Designing a minibinder against the response regulator inhibitor for the tor operon

The target is the response regulator inhibitor for the tor operon, from Enterobacteriaceae.

Target sequence: METMSTKQGRVNNDQLVDMKFITADSGMGDKWFYRLMSEGRFPRPIKLGRLSRWLAKDYYAWKDAQISNSAEEFEKRQREAFKRAEAKRSKHQKHVVGVA

Starting binder sequence: SNLSPEEIAIVSEKFEIAIDMAFTFLEDVEEERAAAGPSGILPPELDRSYRRDLREYKSELEEMYEEHGQYYSEELISDYRQVISEIEEFLAQ

A model of the two together, with the target as the first chain:
Amino acid sequence: METMSTKQGRVNNDQLVDMKFITADSGMGDKWFYRLMSEGRFPRPIKLGRLSRWLAKDYYAWKDAQISNSAEEFEKRQREAFKRAEAKRSKHQKHVVGVA
Amino acid sequence: SNLSPEEIAIVSEKFEIAIDMAFTFLEDVEEERAAAGPSGILPPELDRSYRRDLREYKSELEEMYEEHGQYYSEELISDYRQVISEIEEFLAQ
């Protein structure tokens, strides 16, 4: 059923896309993607002769991973902020005379 | 000193990606030439930009070939020669 599952505004997962599609969809330039490929941070293309094409699902998997990494960094910052607040509260309670 | 098999794979992959980037750029150039009409004459700003970029692609590919060419497969070297030939053909115009 993978051929029927597309996210709204996305082409079918089995469709091949080229760099023009990727740059238009992402808002980033082609040199940026080639740099990422050389760093192992963007999927390698399917080679059709000298032409480079990507499965749409592979491009979208990469894109979704970028969104998830950003969400994780936000949650990480929130956890650190909570730890700082908790540490301050713990120090304050150390100086308070207990009831009893 | 000689590269390890893992290092050869890394430099070969980088060379292949650089070749792919140059071919993708040449595909864009051909599309713009076709859009410019039967003469294929590009607007001057676009022509200057393409020539600058193609010289940079050529220079980088030649540096990679000079540095690690002894390690590249025959197929990869053939692709390199093809892309250089196409770049040089455009620049000679």

All structures and binding outcomes here come from computation, not measurement.

The first mutant changes binder Glu13 to Asp and Glu31 to Lys, both in helix 1. The two glutamates form salt bridges with target Arg44 and Lys20, respectively. Do these edits sacrifice binding strength? No, predicted strength improves, and this mutant becomes the baseline. Asp13 keeps the bridge to Arg44, while binder Lys31 pairs with target Asp18. The new charge pair may help, but neither edit is tested alone, so neither can take the credit.

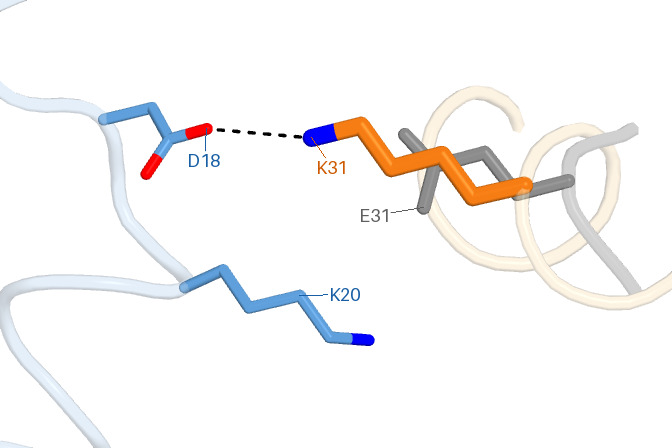
Binder Glu31 to Lys near target Asp18 and Lys20, with the old side chain gray, the new one orange and target residues blue. Each close-up shows one of several predicted models, with close polar atoms joined by dashes; some don't hold up in repeat predictions, and the text doesn't count them.

In the baseline, binder Asp28 in helix 1 lies close to another negative charge, target Asp30. Does Asp28 to Phe improve binding to the target? No, it makes predicted binding far worse. No reliable bound structure emerges, so any reason is tentative: losing the charge or adding a bulky ring may cost more than relieving the repulsion gains.

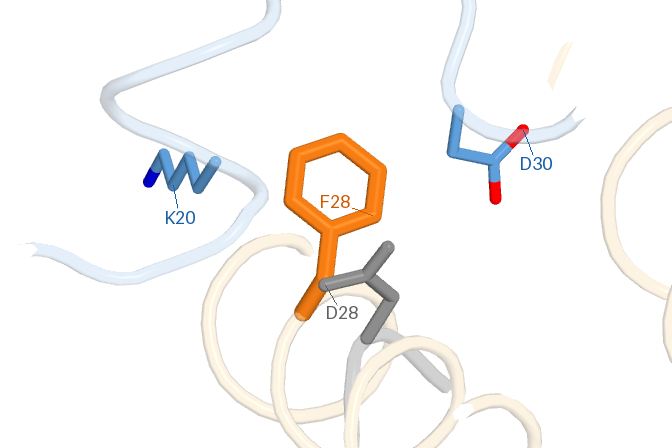
Binder Asp28 to Phe, with target Lys20 and Asp30.

Would changing the same binder residue beside target Asp30, Asp28 to Trp, give a stronger or a weaker candidate? Much weaker, the prediction suggests. Again the binder cannot be placed with confidence, which is consistent with this site disfavoring large aromatic side chains.

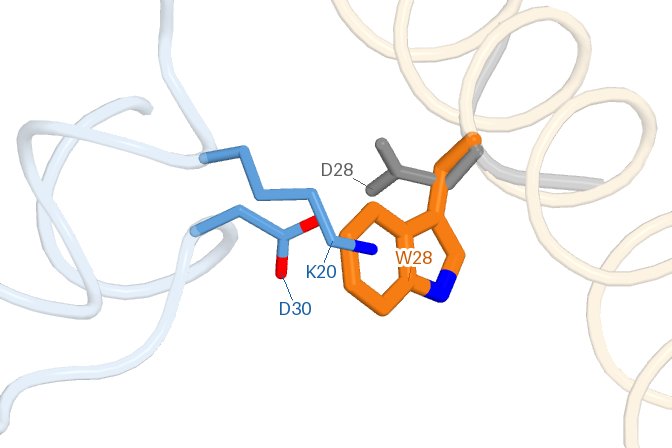
Binder Asp28 to Trp, laid onto the earlier design's pose, with target Lys20 and Asp30.

Binder Glu86 in helix 3 rests against target Arg50 and forms a salt bridge with it. Is the Glu86 to Gln mutant a better binder than the baseline? No, it is predicted to be far poorer, and its bound position is uncertain. Glutamine has nearly the shape of glutamate but is neutral, so the negative charge is probably what matters.

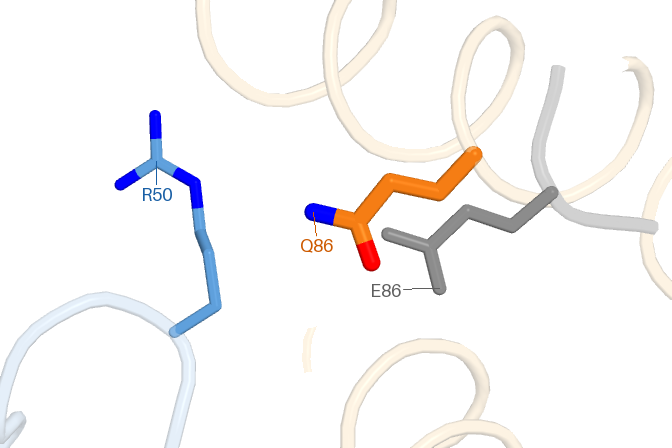
Binder Glu86 to Gln, with target Arg50.

Binder Glu32 in helix 1 forms a salt bridge with target Lys20. Does Glu32 to Asp sacrifice binding strength? No, computed strength improves, and the edit joins the baseline. Asp32 keeps the bridge and binder Asp28 now lies against Lys20, although binder Lys31 comes near the similarly charged target Arg53. The shorter acid may hold Lys20 more snugly against the helix.

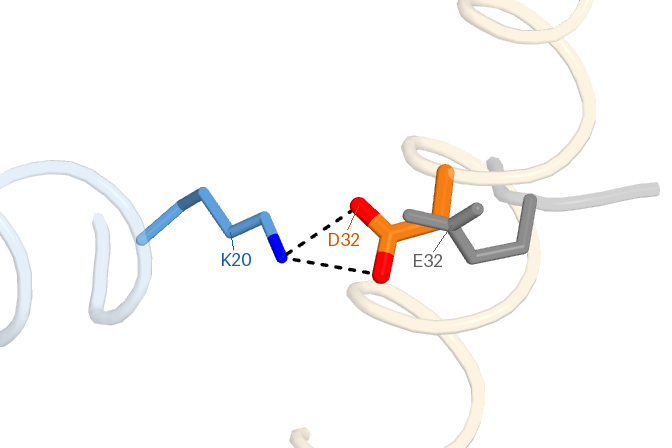
Binder Glu32 to Asp, with target Lys20.

Binder Asp28 now touches target Lys20 and remains near target Asp30. Does Asp28 to Phe improve binding in this setting? No, modelled binding is far worse, with no dependable arrangement of the complex. A neutral ring seems a poor substitute for a small acid beside the lysine.

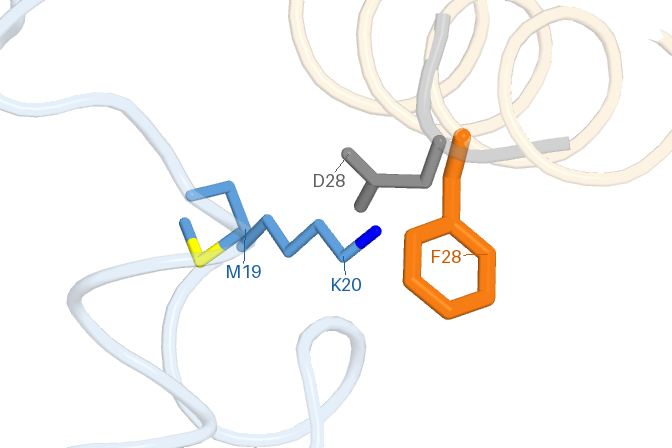
Binder Asp28 to Phe, with target Met19 and Lys20.

Binder Asp28 to Val puts a smaller nonpolar group at this site by target Lys20 and Asp30. Would that be a stronger or a weaker candidate? Weaker, by prediction, though the drop is less than with the aromatics. Val28 makes no lasting contact with the target. Bulk alone is therefore an unlikely explanation, and aspartate's charge or polarity probably contributes.

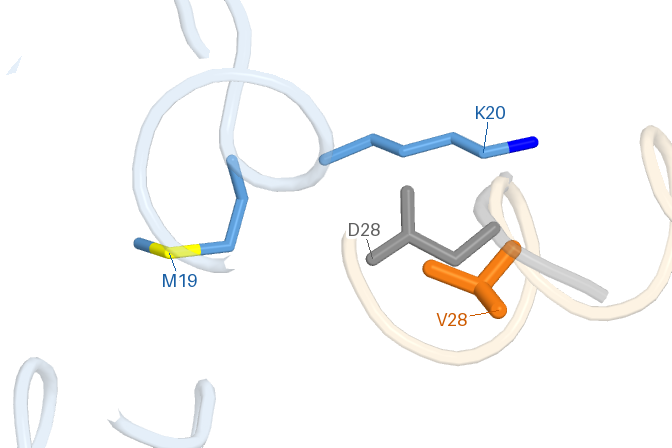
Binder Asp28 to Val, with target Met19 and Lys20.

The next mutant combines Ile17 to Tyr and Thr24 to His in binder helix 1. Ile17 nestles against target Tyr34, Ser38 and Arg44, while Thr24 touches target Met19 and Tyr34 and hydrogen bonds to the latter. Is this version a better binder than the baseline? No, it is expected to be far poorer, and no trustworthy complex results. Larger side chains may crowd the surface around Tyr34, but either edit could be responsible.

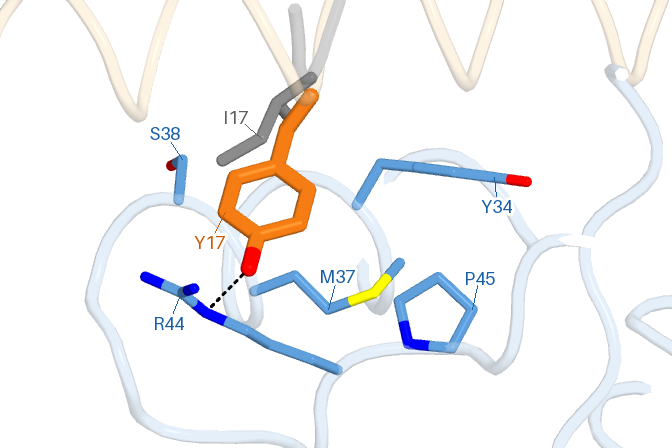
Binder Ile17 to Tyr, with target Tyr34, Met37, Ser38, Arg44 and Pro45.

Binder Asp28 still sits against target Lys20 and near target Asp30. Does Asp28 to Trp sacrifice binding strength now that the binder carries Asp32? Yes, a great deal of predicted strength is lost. Trp28 does lean on Lys20, but that contact apparently cannot replace what the small acid offers.

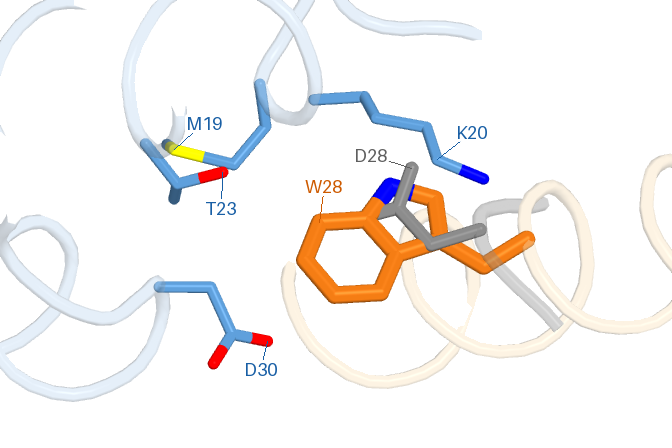
Binder Asp28 to Trp, with target Met19, Lys20, Thr23 and Asp30.

Another mutant pairs binder Asp28 to Trp with Gln82 to Glu. Asp28 neighbors target Lys20 and Asp30, whereas Gln82 in helix 3 has no consistent target contact. Does the pair improve binding? No, it makes computed binding far worse. Trp28 spreads over target Met19, Lys20 and Asp30, Glu82 only grazes target Arg50, and binder Glu86 loses its packing against Arg50. Trp28 alone already fares badly, so it could account for the result despite its wider contacts here.

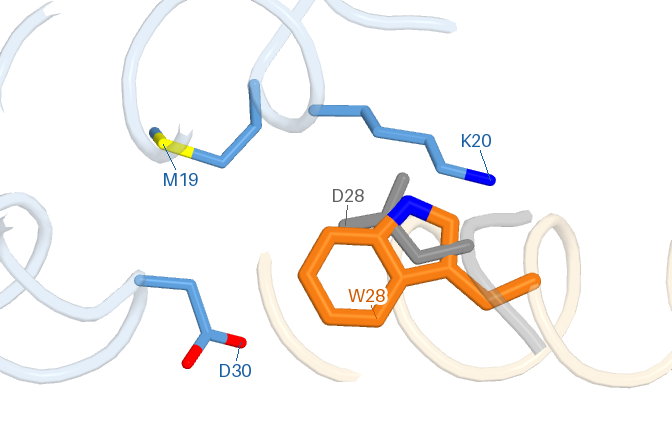
Binder Asp28 to Trp, with target Met19, Lys20 and Asp30.

In helix 1, binder Glu27 forms a salt bridge with target Arg53, touches target Leu51 and lies near the negative target Asp18. Binder Asp32 bridges to target Lys20. Would Glu27 to Gln with Asp32 to Trp make a stronger or a weaker candidate? Much weaker, it seems from the prediction, which gives no reliable placement. Removing two acids that pair with positive target residues is the likely cause, though their shares cannot be separated.

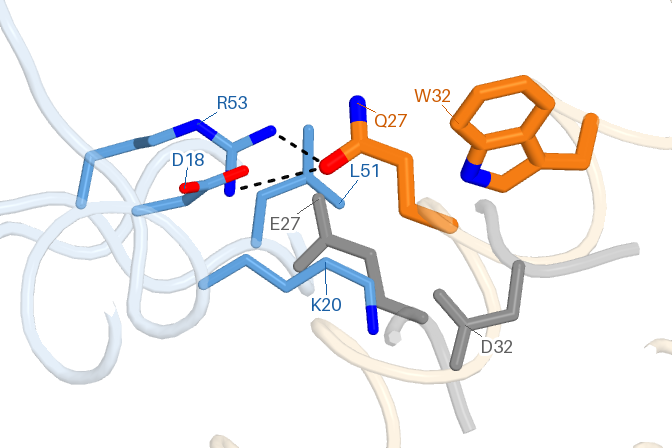
Binder Glu27 to Gln and Asp32 to Trp, with target Asp18, Lys20, Leu51 and Arg53.

Binder Asp32 to Thr changes only the residue bridging to target Lys20. Is this mutant a better binder than the baseline? No, it is predicted to be poorer. Thr32 has no stable contact with the target, and Lys20 forms a salt bridge with binder Asp28 instead. That substitute evidently falls short, suggesting that an acid at position 32 is useful in itself.

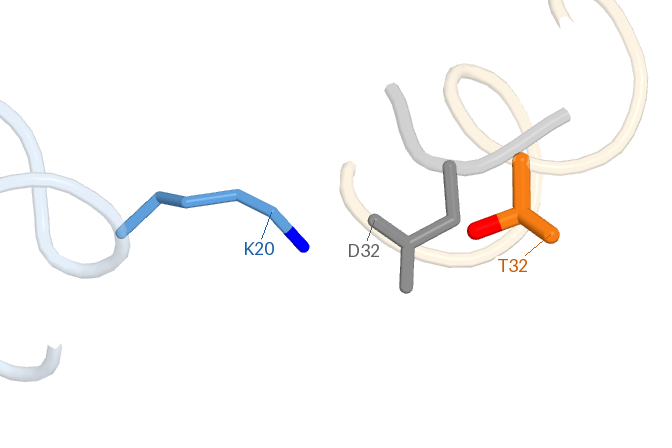
Binder Asp32 to Thr, with target Lys20.

Binder Glu27 to Asp shortens the acid that pairs with target Arg53, contacts target Leu51 and sits near target Asp18. Does it sacrifice binding strength? Yes, modelled strength falls sharply, and the binder has no clear docking position. Since the charge is unchanged, glutamate's reach probably matters, although aspartate's lower preference for helices could also contribute.

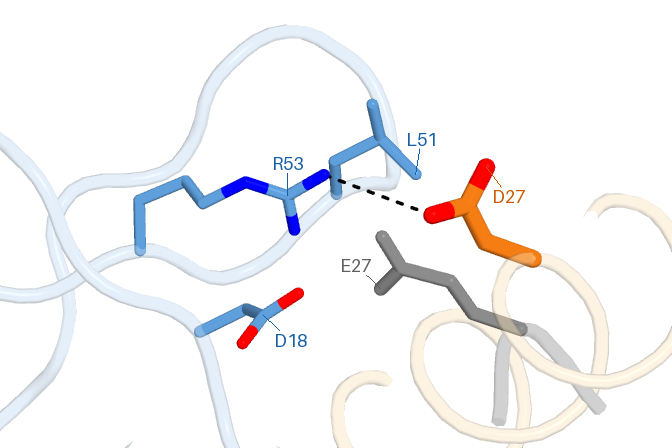
Binder Glu27 to Asp, with target Asp18, Leu51 and Arg53.

Binder Phe25 in helix 1 only brushes target Asp30. Does Phe25 to Ser improve binding to the target? Yes, predicted binding improves greatly, and the edit enters the baseline. Ser25 makes no persistent target contact, but binder Asp53 and Glu56 in helix 2 gain salt bridges with target Lys31, while binder Glu86 loses its packing against target Arg50. The benefit looks indirect: removing the ring may let helix 2 settle closer to the target.

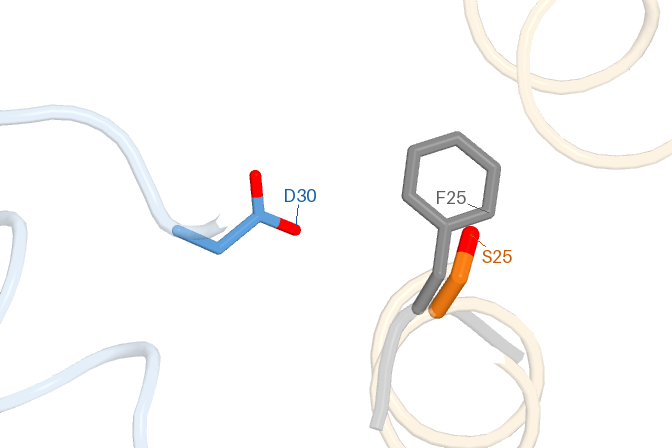
Binder Phe25 to Ser, with target Asp30.

Binder Phe23 in helix 1 lies against target Arg50. Would Phe23 to Trp make a stronger or a weaker candidate? Neither; it is predicted to be about equivalent, so the baseline keeps Phe23. Trp23 also contacts Arg50, but binder Glu86 loses its salt bridge to that residue. Aromatic rings suit arginine's flat charged group, and the larger ring may offset the lost bridge.

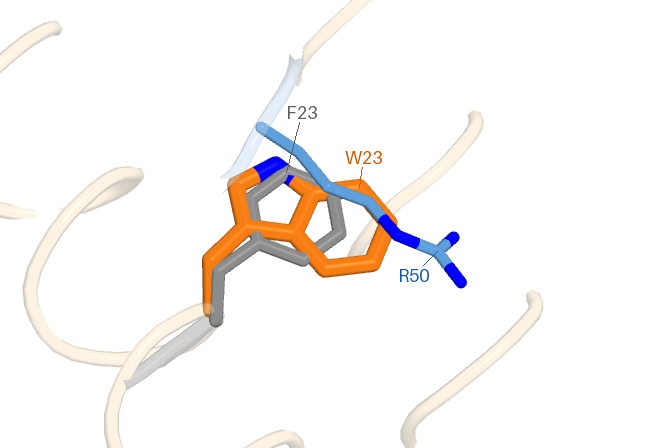
Binder Phe23 to Trp, with target Arg50.

Binder Met21 in helix 1 fits against target Lys31 and Tyr34. Is the Met21 to Ile version a better binder than the baseline? No, it is computed to be poorer. Ile21 touches only Tyr34, which loses its contact with binder Ile17 and its hydrogen bond with binder Thr24. The bridge from binder Glu56 to target Lys31 also disappears. The shorter, branched side chain probably cannot follow the surface as flexible methionine does, unsettling its neighbors.

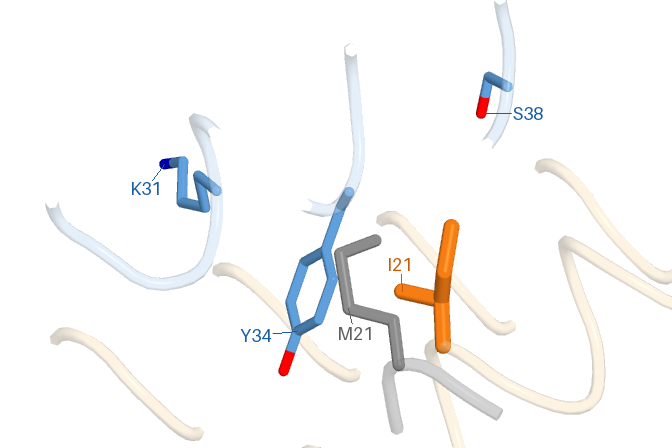
Binder Met21 to Ile, with target Lys31, Tyr34 and Ser38.

The best design overall carries Glu13 to Asp, Phe25 to Ser, Glu31 to Lys and Glu32 to Asp. It is predicted to bind far better than the start, and its interface is modelled with confidence.

Final binder sequence: SNLSPEEIAIVSDKFEIAIDMAFTSLEDVEKDRAAAGPSGILPPELDRSYRRDLREYKSELEEMYEEHGQYYSEELISDYRQVISEIEEFLAQ

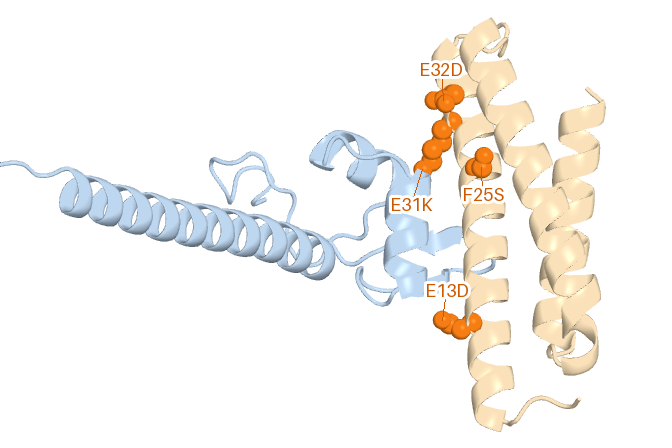
The whole final complex, with the target pale blue, the binder pale orange and the side chains that differ from the start as orange spheres.

For this target, the predictions favor a binder that meets its lysines and arginines with well-placed acids. In binder helix 1, Asp13 and Glu16 pair with target Arg44, Asp20 with target Lys47, Glu27 with target Arg53 and Asp32 with target Lys20. From the other helices, binder Asp53 and Glu56 pair with target Lys31, and Glu86 with target Arg50. Binder Lys31 supplies a positive partner for target Asp18. Length matters as well as charge: glutamate is preferred at binder position 27 and aspartate at 32.

The predictions also favor keeping binder Ile17, flexible Met21 and hydrogen-bonding Thr24 around target Tyr34, along with an aromatic ring at position 23 against target Arg50, a small serine at 25 and aspartate at 28. They argue against neutralizing binder positions 32 or 86, placing aromatics or valine at 28, putting branched isoleucine at 21, or enlarging 17 and 24 together.